Designing a minibinder against 6-pyruvoyltetrahydropterin synthase

The surface this binder covers on 6-pyruvoyltetrahydropterin synthase is mostly beta strand, with several loop residues and a little helix. It offers a mix of oily side chains, polar groups and exposed backbone.

The target sequence: MKRFFQHQPSASTDVSRIRLFHTNFATFCLQLVLFVAYISPYGGANGKSFGSLPYSLGIRDSFMIAHSFAGNPDFGPAQSLHGATYTCDCSFRCKKLHAKNNWVLDIGYASAVVKEELSKYNFKNLDEMFLGTMTTTEFMSQIICEGIAKRMRSEKNFRGSLEVKLFESHCAWASYTIDI

The starting design, a helical minibinder of 71 residues: GHHHSLSASYYYGNTYEEVIENLKYIKKQAKKYYKRFKKAKSKESRKENKRKYETFLAMYNSRYEVYLAYQ

Backbone model:
Amino acid sequence: MKRFFQHQPSASTDVSRIRLFHTNFATFCLQLVLFVAYISPYGGANGKSFGSLPYSLGIRDSFMIAHSFAGNPDFGPAQSLHGATYTCDCSFRCKKLHAKNNWVLDIGYASAVVKEELSKYNFKNLDEMFLGTMTTTEFMSQIICEGIAKRMRSEKNFRGSLEVKLFESHCAWASYTIDI
Amino acid sequence: GHHHSLSASYYYGNTYEEVIENLKYIKKQAKKYYKRFKKAKSKESRKENKRKYETFLAMYNSRYEVYLAYQ
């Protein structure tokens, strides 16, 4: 029994370089931009914009899974059944605060929605839930993000964007972003 | 691996106490399903209990490594 509870990880690194060249093309492009701005009027404040969503509410929670990337040599030792603990950061962004309460979203509600979605996967074997799928951190971030978004669209409790960020470790994460 | 202070629990979304409680739960589940696997009468029951044992063991081994990194 005691020897079943031991495991050791490993790590690696890479480096790259970028070269930049100066050309007369940059000068030509600047003049073209100024010319287009002169003859093609557009409204800054009056124009339609997919601009920033300046307000944000963050919810952090966690869950534990087991999975394997069986039959795929690209995953090396991860081809065998192994466990992971994910930290999940959910960022809810909107353009305008609620008129009365000046919030993005009720924190208690947001926390409950996130916890309920993560509970679907907590202490589960993902191989059984997603047959034949490489359940990568990126894939899981999309699944969780879509699950929360589906619920919130149905309940009409939030309009804006949702980013779900899953941490494999304190150093590495993957994410998915969706409009609600 | 990385070494973390007690505050690393907030970075990972868990307090230190929650980490310990999760480890206890997972270990208890692994022991439970190992016993059921050994006692299973049918081929189907034996296979299912072994699968559940392996699942909780995998979670425990991965989380125990994180716990050791906190020491």

Every verdict on binding here, like every structure, comes from computation rather than measurement. Each variant is made from, and compared with, the parent sequence, meaning the best design so far. Replacements are always in the binder.

Problem: Binder Met59, in helix 3, nestles against target Met64, Ile65, Ala66, Phe123 and Lys124. Is the Met59Gly variant predicted to bind worse than the parent sequence?

Solution: Yes, far worse, and no reliable bound arrangement emerges. Glycine removes the oily side chain and tends to loosen helices, either of which could explain the loss. Met59 stays.

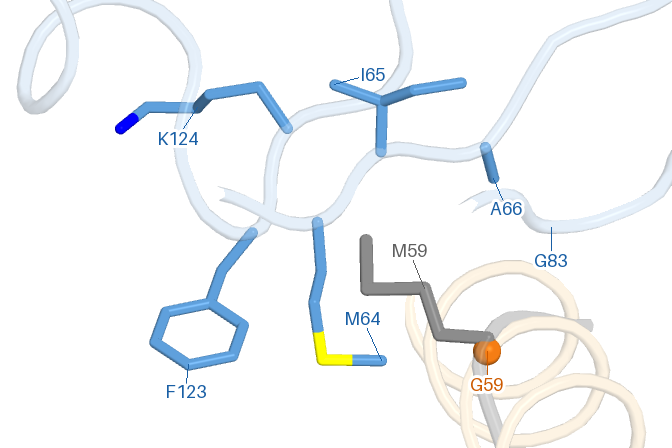
Met59Gly laid onto the parent's pose near target Met64, Ile65, Ala66 and Phe123, with the old side chain gray, the new residue orange and target residues blue. Here and below, any dashes link polar atoms that lie close in one sampled model; a bond that most other predictions lack is treated as absent in the text.

Problem: Binder Asn14, in the first loop, hydrogen-bonds to target Ser62, while Tyr25 in helix 2 rests on target Phe123. Should we worry that Asn14Tyr + Tyr25Leu might hurt binding?

Solution: Yes, binding is predicted to worsen, so neither is kept. The binder shifts, Tyr14 meets target Ser62 without the hydrogen bond, and Leu25 only grazes target Phe123. Losing the polar bond or the aromatic pairing could be responsible.

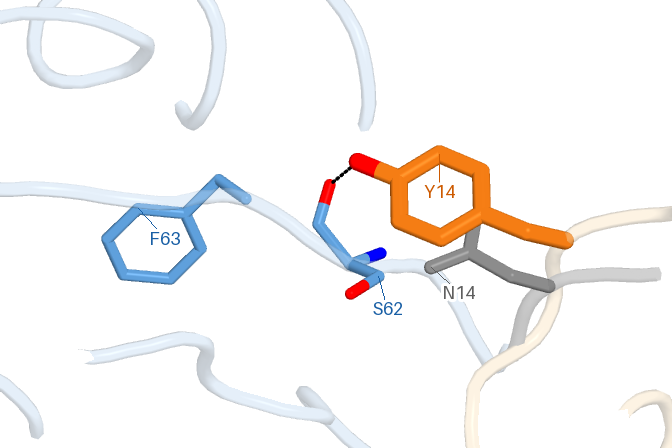
Asn14Tyr beside target Ser62 and Phe63.

Problem: In binder helix 3, Arg51 forms a salt bridge with target Glu128, Met59 covers the patch around target Met64, and Asn61 has no lasting partner. Is Arg51Gly + Met59Gln + Asn61Lys an upgrade?

Solution: No, it is a large predicted downgrade, with no trustworthy pose, and is dropped. A polar glutamine on an oily patch is a plausible cause, but the salt bridge also goes, so the blame cannot be assigned.

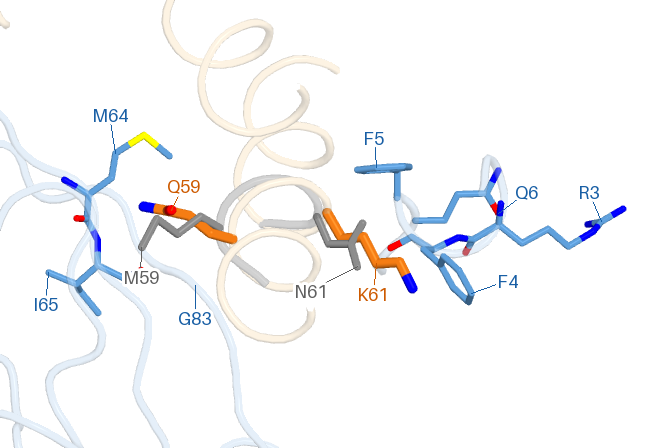
Met59Gln + Asn61Lys laid onto the parent's pose, with target Arg3 to Gln6, Met64, Ile65 and Gly83.

Problem: Binder Thr55 hydrogen-bonds to target Asn125, one helical turn from Met59 on its oily patch. If we introduce Thr55Met + Met59Leu, should we expect the binder to improve?

Solution: No, expect a decline. In a shifted pose, Met55 lies across target Phe123, Lys124 and Asn125 without the hydrogen bond, and Leu59 keeps the old partners except target Lys124. Oiliness alone seems insufficient: the hydroxyl or methionine's flexible shape may matter. The parent sequence stands.

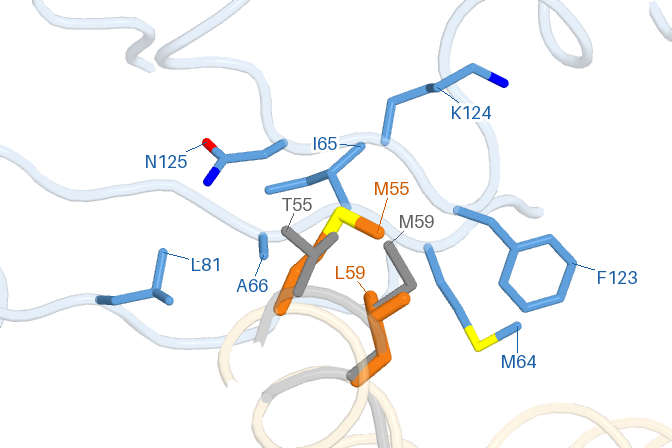
Thr55Met + Met59Leu among target Met64, Ala66, Phe123, Lys124 and Asn125.

Problem: Binder Ile26, in helix 2, touches target Met64 and Phe123. Is Ile26Leu a good or bad idea for binding?

Solution: Neither, really, as predicted binding holds steady. The pose shifts, and leucine keeps only the contact with target Phe123. A similar hydrophobic volume apparently suffices, though without a gain Ile26 stays.

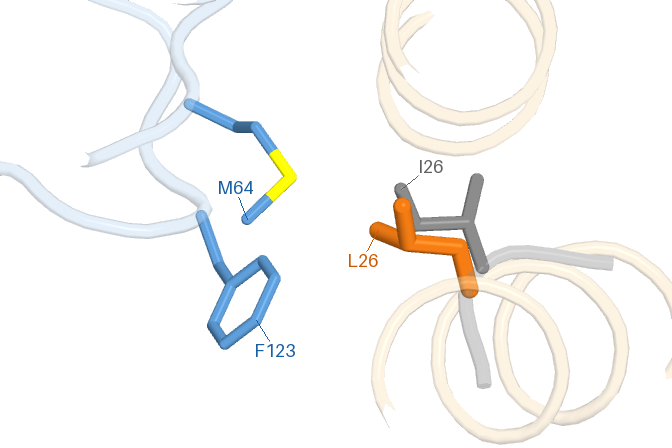
Ile26Leu next to target Met64 and Phe123.

Problem: Binder Tyr10 in helix 1 and Tyr12 in the following loop make backbone hydrogen bonds to target Arg60 and Thr87, respectively. Is Tyr10Ser + Tyr12Glu worse at binding than the parent sequence?

Solution: No, it is predicted to be better, and it becomes the parent sequence. Glu12 keeps its backbone bond, while Ser10 has no consistent contact. Shedding bulky rings may let the binder settle into its shifted pose, but the contacts do not explain the gain.

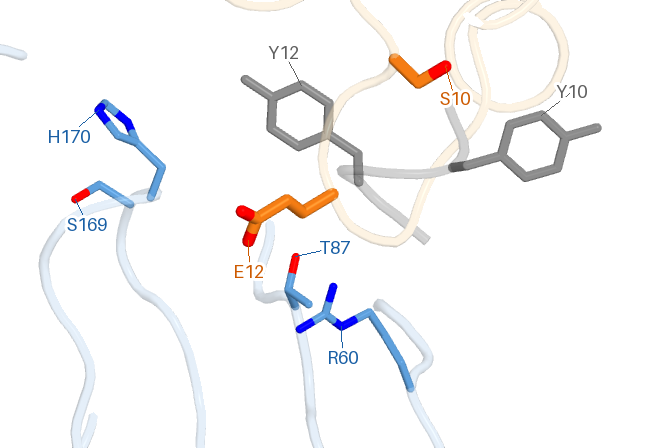
Tyr10Ser + Tyr12Glu near target Arg60, Thr87, Ser169 and His170.

Problem: Binder Glu12 has that backbone bond to target Thr87, and Tyr34 in helix 2 has no regular target partner. Is there reason to fear Glu12Leu + Tyr34Asp?

Solution: No, it seems to leave predicted binding alone. As the pose shifts, Leu12 trades the bond for packing against target Thr87 and Phe167. Binder Tyr53 meets target Met1, which Asp34 also brushes. Gains and losses may cancel, and neither replacement is kept.

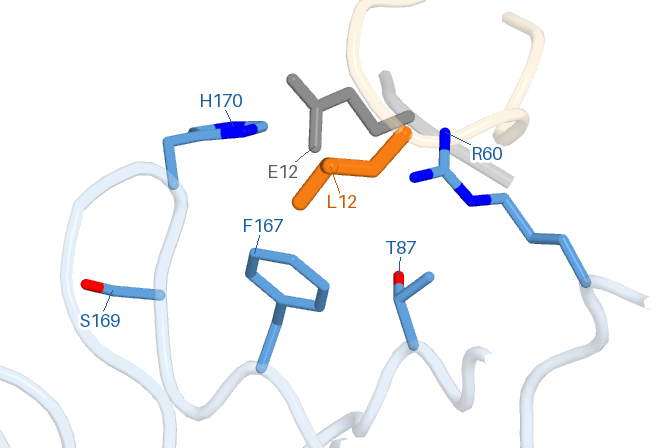
Glu12Leu with target Arg60, Thr87, Phe167 and His170.

Problem: Binder Arg63, in helix 3, leans on target Met64. Is Arg63Glu an upgrade?

Solution: Yes, a predicted upgrade, and it is carried forward. Glu63 still touches target Met64 and adds a hydrogen bond to target Thr85. Its carboxylate is a good acceptor for a threonine hydroxyl, which likely helps. The pose also moves, bringing binder Tyr11 onto target Phe167 and breaking binder Glu12's backbone bond to target Thr87.

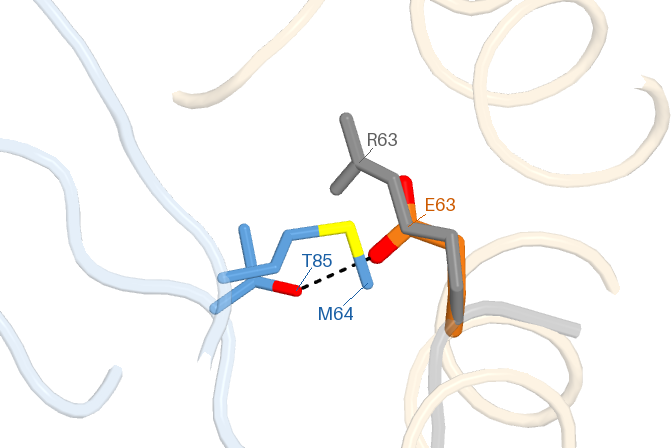
Arg63Glu beside target Met64 and Thr85.

Problem: Binder Ser10 lacks a stable contact, while Ala58 in helix 3 sits against target Leu81 and His82. Should we expect improvement from Ser10Tyr + Ala58His?

Solution: No, a decline is expected, and the variant is set aside. Tyr10 skims target Arg60, and His58 keeps alanine's partners. The pose shifts, giving binder Tyr11 and Gly13 backbone bonds to target Thr87 but costing binder Ser62 its bond to the backbone of target Gly83. Extra bulk at either site may disturb the fit.

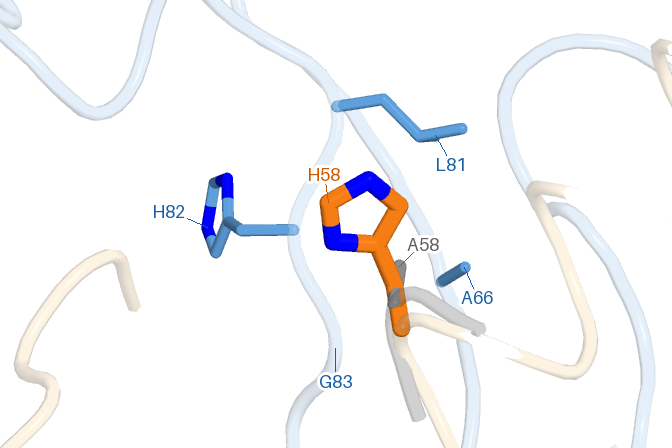
Ala58His near target Ala66, Leu81, His82 and Gly83.

Problem: In the binder's loop, Glu12 now makes a backbone bond to target Arg60, and Gly13 just reaches target Thr87. Binder Thr55 both touches and hydrogen-bonds to target Asn125. Is Glu12Tyr + Gly13Pro + Thr55Ser a good or bad idea?

Solution: A good idea: predicted affinity rises, and this becomes the parent sequence. Tyr12 meets target His170, Pro13 lies along target Arg60, Asp61 and Ser62, and Ser55 keeps the hydrogen bond. In the adjusted pose, binder Ser10 and Tyr11 gain backbone bonds to target Arg60 and Thr87, though helix 3 gives up some contacts. Proline may stiffen the loop in a useful shape, but its share is not isolated.

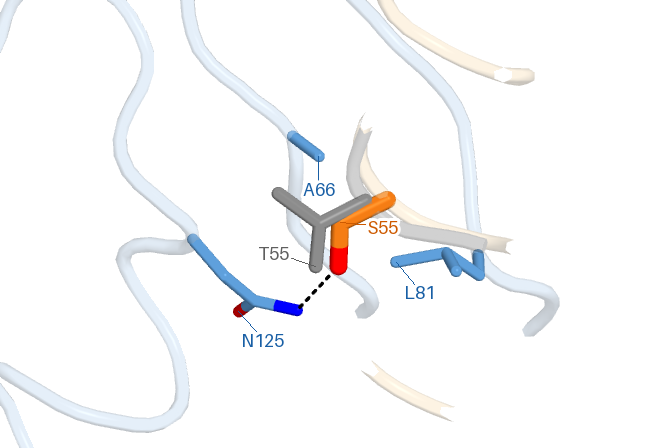
Thr55Ser, with the old binder laid onto the new pose, near target Ala66, Leu81 and Asn125.

Problem: Binder Glu65, in helix 3, makes no persistent contact with the target. Does the Glu65Ser variant bind worse than the parent sequence?

Solution: No, they are predicted to be comparable. Serine finds no partner either, which probably explains the tie. Glu65 remains.

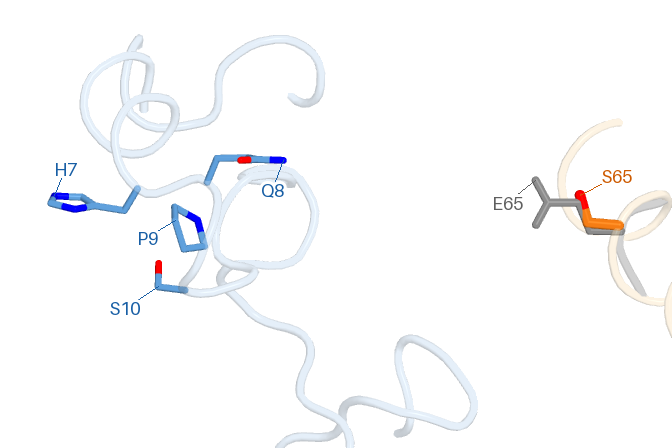
Glu65Ser with target His7, Gln8, Pro9 and Ser10.

Problem: Binder Tyr12 rests on target His170, while Asn61 in helix 3 is unengaged. Should we worry about Tyr12Asn + Asn61Gln?

Solution: No, modelled binding is about the same. Asn12 brushes target Thr87, and Gln61 stays unengaged. Binder Pro13 gains packing against target Thr87, perhaps offsetting binder Tyr11's lost bond to the backbone of target Ser169. The parent sequence is retained.

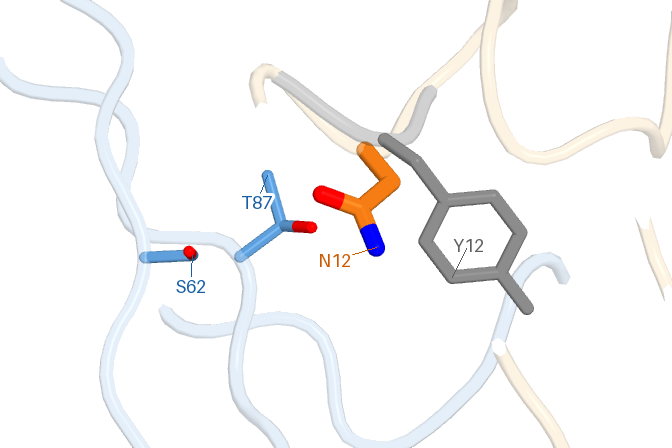
Tyr12Asn, with the old binder laid onto the new pose, near target Ser62 and Thr87.

Problem: Binder Ser10 has a backbone bond to target Arg60, Ala58 touches target His82, and Leu68, late in helix 3, has no settled contact. Is Ser10Ile + Ala58Ser + Leu68Met an upgrade?

Solution: No, a predicted downgrade, so it is dropped. The replaced positions keep their contact patterns, but binder Tyr11 loses its backbone bond to target Thr87. Branched Ile10 might disturb its neighbor, although the other replacements could contribute.

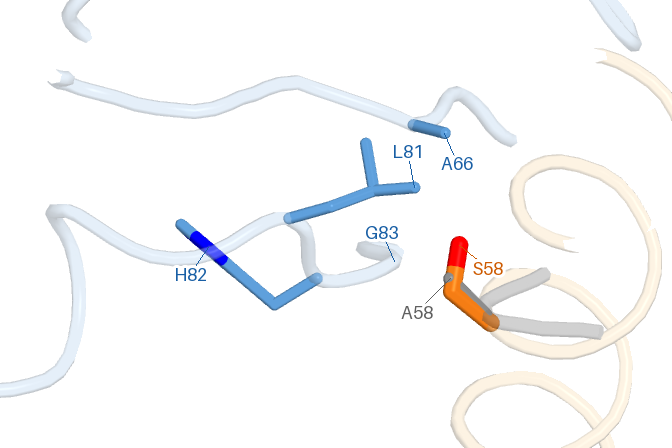
Ala58Ser beside target Ala66, Leu81, His82 and Gly83.

Problem: Binder Glu65 still has no regular partner on the target. If we introduce Glu65Gln, should the binder improve?

Solution: No, expect no meaningful change. Gln65 is equally unengaged, suggesting that charge matters little here, and binder Tyr12 slips off target His170 at no evident cost. The replacement is not kept.

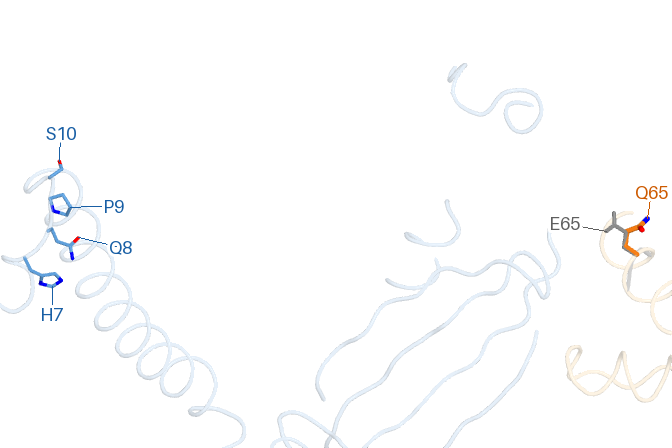
Glu65Gln with target His7, Gln8, Pro9 and Ser10.

Problem: Binder Ser10 holds its backbone bond to target Arg60, and Asn22 in helix 2 sits against target Met64. Is Ser10Trp + Asn22Phe a good or bad idea?

Solution: A bad idea: predicted binding drops sharply, leaving no dependable pose to inspect. Either large ring could crowd a closely fitted part of the interface. Both are discarded.

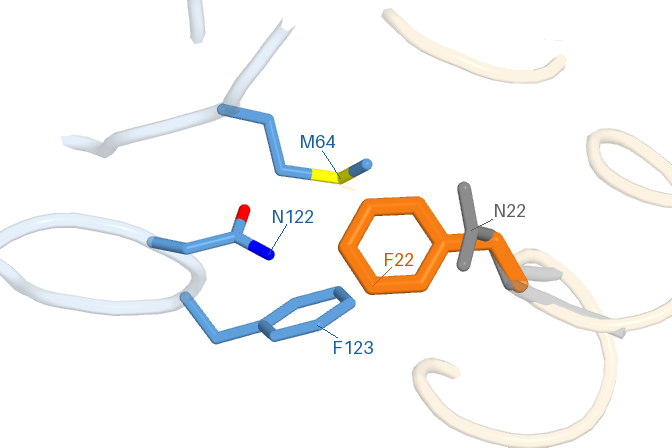
Asn22Phe laid onto the parent's pose, near target Met64, Asn122 and Phe123.

Problem: Binder Pro13 lies along target Arg60, Asp61 and Ser62, while Leu57 in helix 3 has no lasting contact. Is Pro13Asn + Leu57Trp worse than the parent sequence?

Solution: Yes, it is predicted to be worse and is not kept. Asn13 retains proline's partners and Trp57 finds none. Binder Phe56 gains target Phe123, but binder Tyr11 loses packing against target Thr87 and Ser169, plus its bond to the latter's backbone. A looser loop may position Tyr11 less well, though tryptophan cannot be cleared.

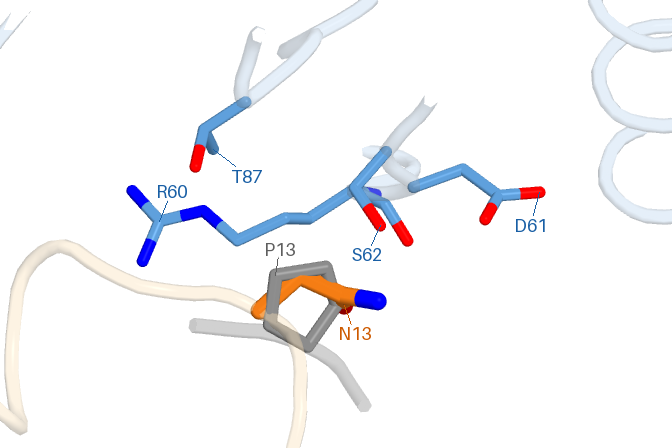
Pro13Asn beside target Arg60, Asp61, Ser62 and Thr87.

Problem: Binder Leu57 does not steadily engage the target. Should we worry that Leu57Ile might wreck binding?

Solution: No, it seems to leave computed binding alone. Isoleucine is also unengaged, so this conservative swap probably goes unnoticed at the interface. Leu57 stays.

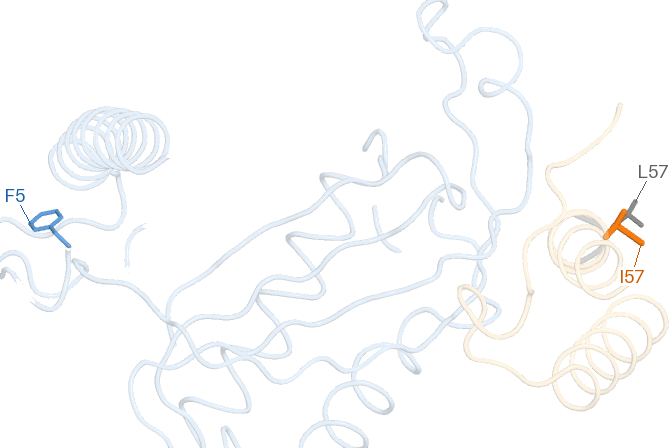
Leu57Ile with target Phe5.

The best design carries Tyr10Ser + Gly13Pro + Thr55Ser + Arg63Glu, with position 12 back at its original tyrosine. It is predicted to bind far better than the start, and its interface is modelled with confidence.

Its sequence: GHHHSLSASSYYPNTYEEVIENLKYIKKQAKKYYKRFKKAKSKESRKENKRKYESFLAMYNSEYEVYLAYQ

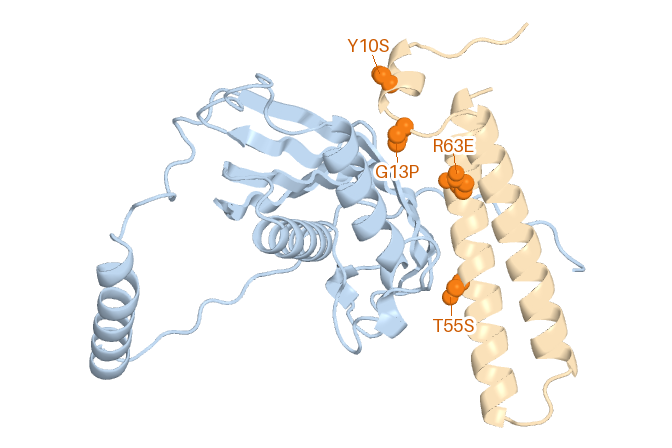
The final complex, with the target pale blue, the binder pale orange and side chains that differ from the start as orange spheres.

What does this target want from a binder? The predictions favor a hydrophobic center, with binder Met59, Ile26 and Tyr25 covering the patch formed by target Met64 and Phe123. Leucine is tolerated at position 26, but every variant that replaces Met59 fares worse, although only glycine is tested alone.

Around that center, they favor hydrogen bonds. The clearest case is binder Glu63 reaching target Thr85, which binder Ser62 also engages. The best design also keeps a hydroxyl at position 55 for target Asn125, Asn14 for target Ser62, and Arg51 beside target Glu128. Binder Tyr11 spreads over target Thr87, Phe167, Ser169 and His170, apparently helped by a small residue at 10 and proline at 13.

Binder positions 12 and 65 tolerate varied side chains. The predictions argue against glycine at 59 and, less firmly because those replacements come in groups, against added bulk at 10, 22 and 58 or trading the hydrogen bonds at 14 and 55 for oily contact.